# Fitting a helical minibinder to an arginine loop

An arginine sits on a loop of the target, a KTSC domain-containing protein from Betaproteobacteria, just after another arginine and just before a pair of glycines. It offers a binder both a positive tip and a hydrocarbon stem.

Target sequence: MPPLQSNGGIANASGGAKMAIERKPIRRGGIRSAGYDRGSRILEVEFDNGSIVQHSGVGDEIARRFLASGSPASYYRDNIEDEFTARRIK

Starting minibinder, 94 residues: SLAEYFINELDILDDEAYELLDLYKEAEPEVREEIKPLFYELVGNYFKVEKDFNKNASKLSKEERKEVKDKLDDVKDAIESIRQKFEAVEAANQ

Structure prediction before any mutation:
Amino acid sequence: MPPLQSNGGIANASGGAKMAIERKPIRRGGIRSAGYDRGSRILEVEFDNGSIVQHSGVGDEIARRFLASGSPASYYRDNIEDEFTARRIK
Amino acid sequence: SLAEYFINELDILDDEAYELLDLYKEAEPEVREEIKPLFYELVGNYFKVEKDFNKNASKLSKEERKEVKDKLDDVKDAIESIRQKFEAVEAANQ
């Protein structure tokens, strides 16, 4: 059985992050947009300066509360930024 | 209520700041020079709201003060982010 797949073009599209996470506008508190992928448990946040950070291991409830917050930057700082491993992807 | 007044004022400032950023990014250089004073006026309006909040904080409950303060912090973060974006755009045009 050949282990083929080596067509690396899609190799390493690991897990639920194989496509860009769809983000919705937030436009509040220095956050331009954010999105959540339940399958991979990744919350992706785009800031006004163009940087994009992904947090892994984010549960549905925290993601929902963040996306519904009237003060999302404060919520992010209080509940997400230092609680879930971050990866800057831009 | 007084807390709602502050929240509404801050929501307006937040929305206006992002509108100015969008206009700035698409504008020709001459229009950008017209947008900058509008942004500085908005920053001044933010500080007026903060000052009014500080003067009237004792009229708010502890929960209301936290809510408005969180909103003040969010709008301040937006203003700082947008200022940095304006500076980055201008540096790229040097």

That arginine is the target's Arg28, and the binder approaches the site with helices 1 and 3. All structures here are modeled, and the effects on binding are estimates that no experiment has tested. Each design is built on and compared with the incumbent, the best so far, beginning with the starting sequence.

## D14E+Y18Q

Problem: On binder helix 1, Asp14 rests against target Arg28. Binder Tyr18 lies against target Arg27, Arg28 and Asp48, hydrogen-bonding to Asp48 and the Gly30 backbone. What happens with glutamate and glutamine in their places?

Solution: Predicted affinity decreases, and no reliable binding arrangement emerges. Losing the aromatic ring or lengthening the acid could be responsible, but their effects cannot be separated.

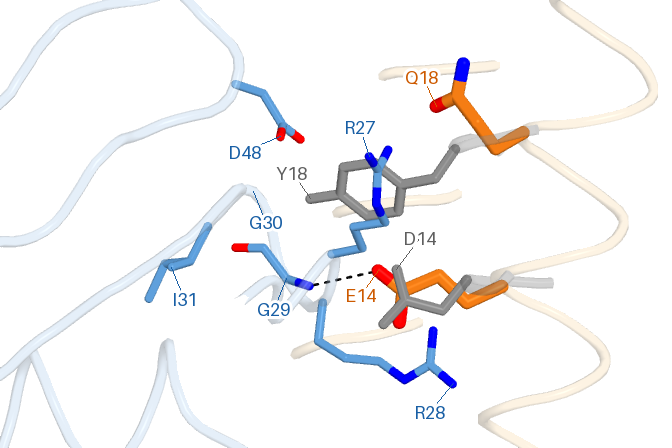
D14E+Y18Q near target Arg27, Arg28, Gly30 and Asp48, with old side chains gray, new ones orange and target residues blue. These views use one predicted model apiece and draw its polar contacts as dashes; only those that persist from model to model count as bonds in the text.

## D70K

Problem: Asp70, on binder helix 3, touches target Ser74 and hydrogen-bonds to it through its own backbone. What does reversing the charge do?

Solution: The predicted effect is negative, and the binder's placement becomes uncertain. An added positive charge may be unwelcome on this arginine-rich surface.

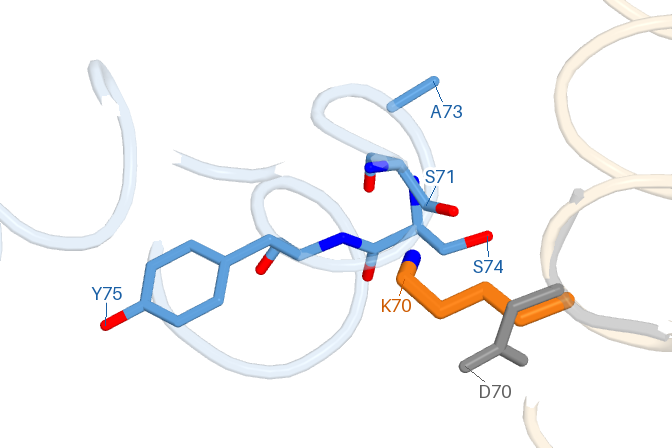
D70K, laid onto the incumbent's pose, near target Ser71, Ala73 and Ser74.

## D74F

Problem: Asp74, on binder helix 3, nestles among target Gly29, Ser71 and Ala73. It hydrogen-bonds to the target's Ala73 and Ser74 backbone and to the Ser74 side chain. How does phenylalanine compare?

Solution: Predicted affinity decreases, with no dependable model of the complex. The ring cannot accept hydrogen bonds as a carboxylate does, which probably accounts for the loss.

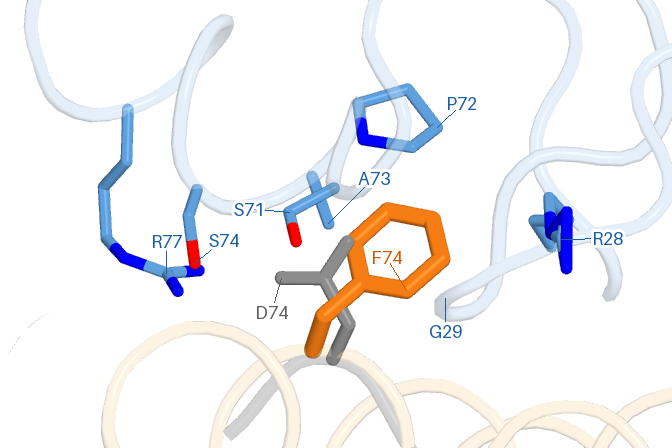
D74F, laid onto the incumbent's pose, near target Gly29, Ser71, Ala73 and Ser74.

## K71Y

Problem: Lys71, on binder helix 3, hydrogen-bonds to the backbone of target Gly70 and holds its positive charge near target Arg28. What follows from putting tyrosine here?

Solution: The substitution has a negative predicted effect, and the contacts cannot be assigned reliably. Removing the like charge is apparently insufficient by itself.

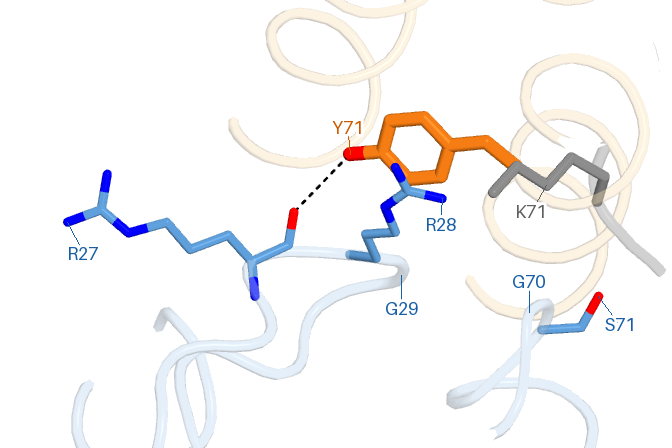
K71Y beside target Arg28, Gly70 and Ser71.

## K71L

Problem: Take the same binder lysine, bonded to target Gly70 and close to Arg28. What if it becomes leucine?

Solution: Predicted affinity increases greatly, and this design becomes the incumbent. Leu71 lies against target Arg28, while its backbone hydrogen-bonds to target Ser71. Tyrosine also removes the charge, so the difference is probably shape: compact leucine may fit along the arginine where a long, rigid ring does not.

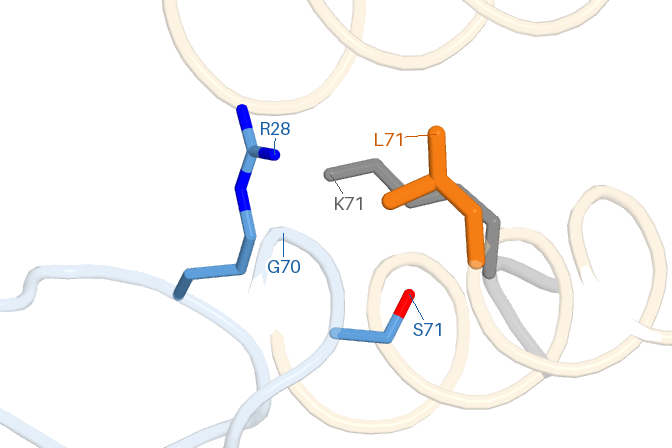
K71L beside target Arg28, Gly70 and Ser71.

## D74G

Problem: Binder Asp74 hydrogen-bonds to target Ala73 and Ser74, at the start of a target helix. What does glycine, with no side chain, do here?

Solution: The predicted effect is strongly negative, leaving no trustworthy pose. Acids suit the exposed backbone amides at a helix's start, and glycine likely forfeits that match while also loosening the binder's own helix.

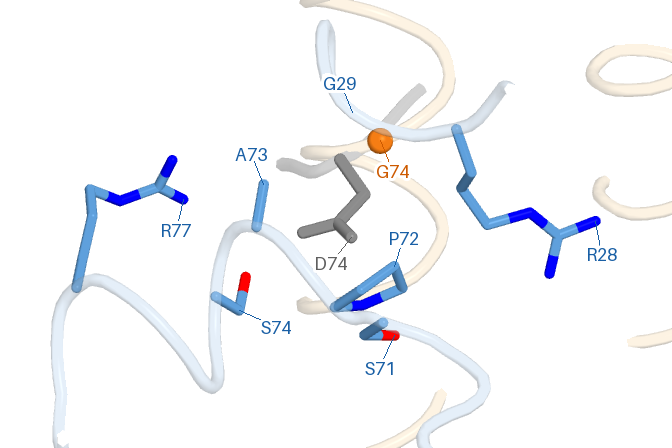
D74G, laid onto the incumbent's pose, near target Gly29, Ala73 and Ser74.

## D14Y

Problem: In the incumbent, binder Asp14 both touches target Arg28 and forms a salt bridge with it. How does tyrosine fare as the arginine's partner?

Solution: Predicted affinity decreases sharply, and the docking is uncertain. Aromatic rings can stack on arginine, but this position seems to favor a short acid and its charge pairing.

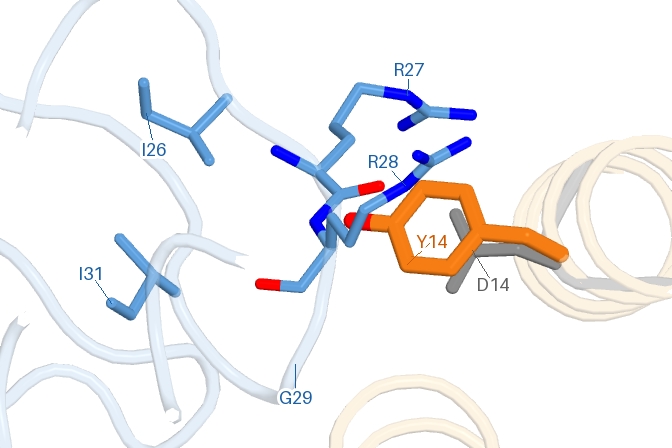
D14Y, laid onto the incumbent's pose, near target Arg27, Arg28 and Gly29.

## K76Y+K85I

Problem: On binder helix 3, Lys76 has no lasting contact with the target. Lys85 hydrogen-bonds to the backbone of target Asp48 and lies near target Arg32. What do tyrosine and isoleucine, respectively, change?

Solution: The predicted effect is strongly positive, and both substitutions join K71L in the incumbent. Binder Ile85 rests on target Asp48, while Tyr76 makes no persistent target contact. Trading repulsion from Arg32 for packing is a plausible explanation, although neither substitution is tested alone.

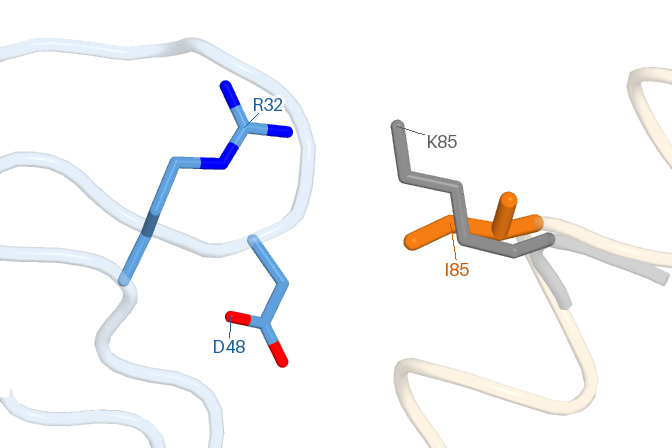
K85I beside target Arg32 and Asp48.

## D15P+A78L

Problem: Asp15, on binder helix 1, has no regular target partner, and Ala78, on helix 3, only grazes target Gly29 and Gly30. What comes of proline at 15 and leucine at 78?

Solution: Predicted affinity decreases greatly. Leu78 presses on target Gly29, and binder Tyr18 gains a hydrogen bond to the Arg28 backbone. However, target Arg28 loses its salt bridge with binder Asp14 and its packing with Leu71, and binder Asp77 leaves Gly29. Proline may distort helix 1, leucine may crowd the loop, or both.

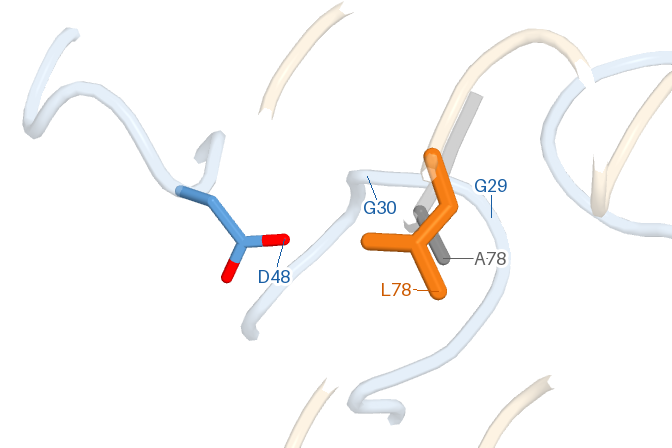
A78L beside target Gly29, Gly30 and Asp48.

## D22W

Problem: Asp22, on binder helix 1, forms a salt bridge with target Arg27. What is the effect of tryptophan?

Solution: A large decrease in predicted affinity follows. Trp22 finds no stable target contact, so the salt bridge appears to be given up for nothing in return.

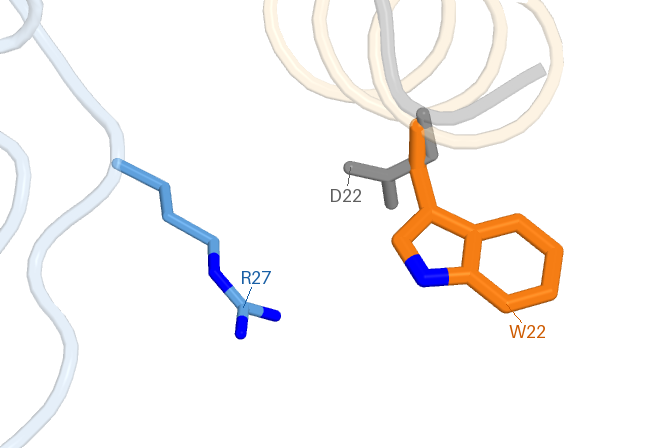
D22W with target Arg27.

## D70L

Problem: Binder Asp70 contacts target Ser74 and, in the incumbent, sits near the like charge of target Asp78. How does uncharged leucine compare?

Solution: The predicted effect is about neutral, so Asp70 stays. Leu70 keeps the packing and the backbone hydrogen bond to Ser74. The acid thus seems dispensable, suggesting that the earlier lysine suffers from what it adds.

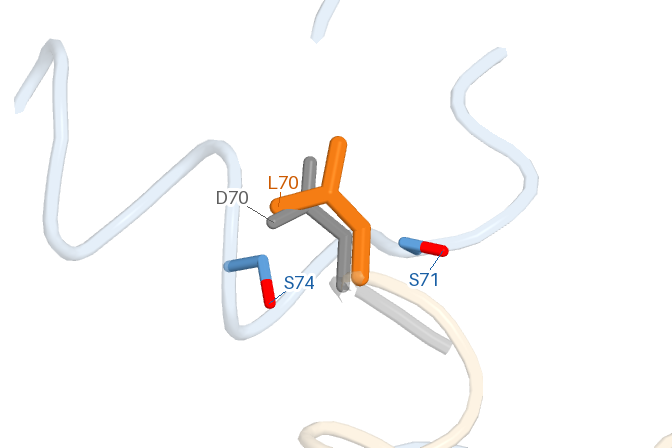
D70L beside target Ser71 and Ser74.

## D74H

Problem: Histidine can both donate and accept hydrogen bonds. What happens when it replaces binder Asp74, the partner of target Ala73 and Ser74?

Solution: Predicted affinity decreases steeply, and the model settles on no convincing complex. Since phenylalanine, glycine and histidine all fall short, the site probably calls for aspartate's combination of size and charge.

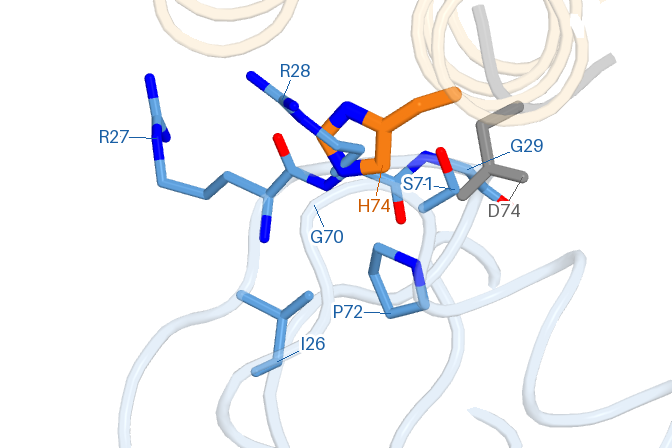
D74H, laid onto the incumbent's pose, near target Arg28, Gly29, Ser71 and Pro72.

## A78I

Problem: Binder Ala78 lightly brushes target Gly29 and Gly30. What does isoleucine do as the sole substitution?

Solution: Its predicted effect is strongly negative, with the binding geometry unresolved. A bulky, branched side chain may not fit so near the loop's backbone, a reading consistent with the design containing Leu78.

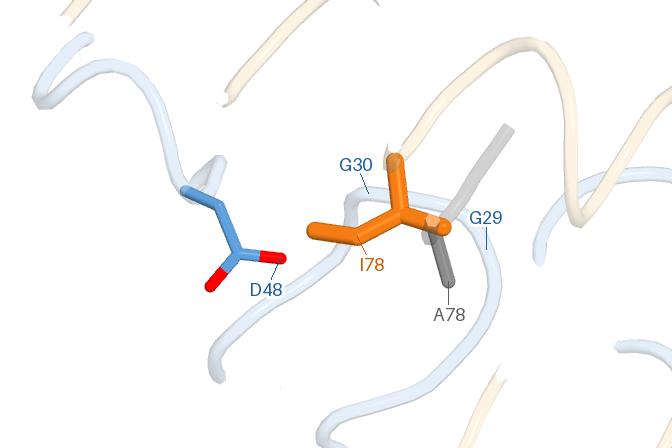
A78I beside target Gly29, Gly30 and Asp48.

## A78S

Problem: Serine adds a hydroxyl to binder Ala78, at the edge of contact with those same target glycines. Which way does the prediction go?

Solution: Predicted affinity increases, and A78S enters the incumbent. Ser78 hydrogen-bonds to the backbone of target Gly29, while binder Asp74 shifts its packing from Gly29 to Arg28. Glycine leaves its backbone accessible, and serine is probably small enough to reach it without crowding.

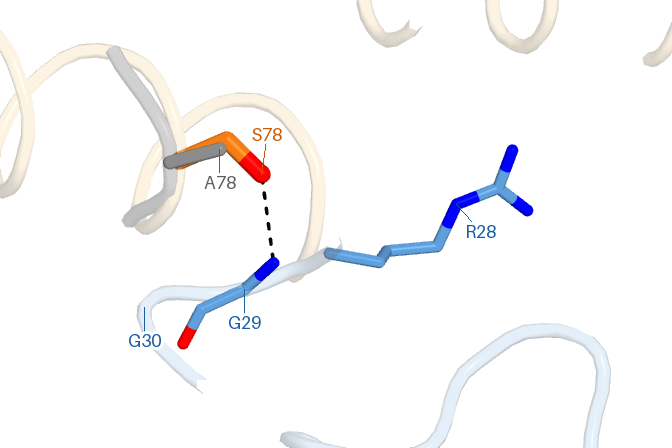
A78S beside target Arg28, Gly29 and Gly30.

## D11T

Problem: Asp11, on binder helix 1, makes a salt bridge with target Arg28. What happens with threonine?

Solution: Predicted affinity is essentially unchanged, and the incumbent stands. Thr11 scarcely reaches Arg28, so this salt bridge seems to contribute little, perhaps because binder Asp14 also pairs with that arginine.

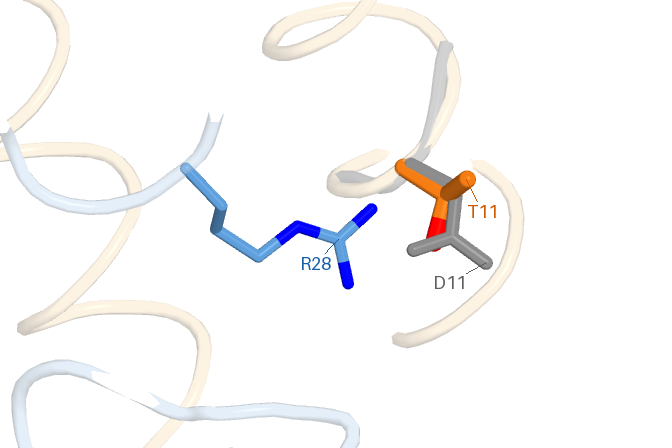
D11T with target Arg28.

## D11N

Problem: Asparagine has nearly aspartate's shape, without the charge. How does it serve in place of binder Asp11, opposite target Arg28?

Solution: The predicted effect is roughly neutral, and Asp11 is retained. Asn11 hydrogen-bonds to Arg28. Taken with threonine, this suggests that the position needs neither a charge nor a close contact.

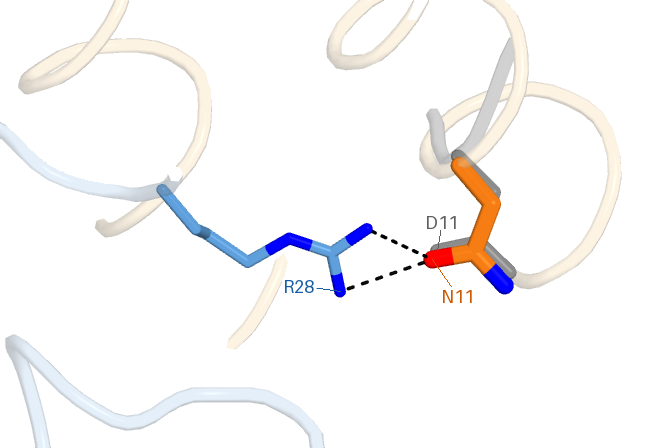
D11N with target Arg28.

## What the target asks of a binder

The best design overall carries K71L+K76Y+A78S+K85I. Its predicted affinity is far above that of the start, and its interface is modeled with confidence.

Final sequence: SLAEYFINELDILDDEAYELLDLYKEAEPEVREEIKPLFYELVGNYFKVEKDFNKNASKLSKEERKEVKDLLDDVYDSIESIRQIFEAVEAANQ

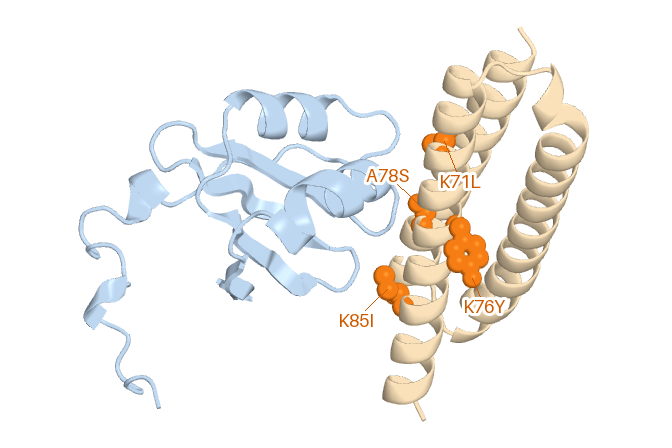
The whole final complex, with the target pale blue, the binder pale orange and side chains that differ from the start as orange spheres.

On binder helix 1, the predictions favor short acids at 14 and 22, paired with target Arg28 and Arg27, over aromatic replacements. Binder Tyr18 spans those arginines and target Asp48, though its contribution is never isolated. Position 11 tolerates small, neutral polar residues.

On binder helix 3, they favor aspartate at 74 to meet the start of the target helix, leucine at 71 against target Arg28, and serine at 78 to bond with the glycine loop. Isoleucine at 85, against target Asp48, is favored in company with tyrosine at 76. Position 70 accepts aspartate or leucine.

The predictions argue against lysine at binder positions 70 and 71, and possibly 85, as well as tyrosine at 71, bulk at 78 and replacing Asp74. Proline within helix 1 is also suspect, although it is seen only alongside another substitution.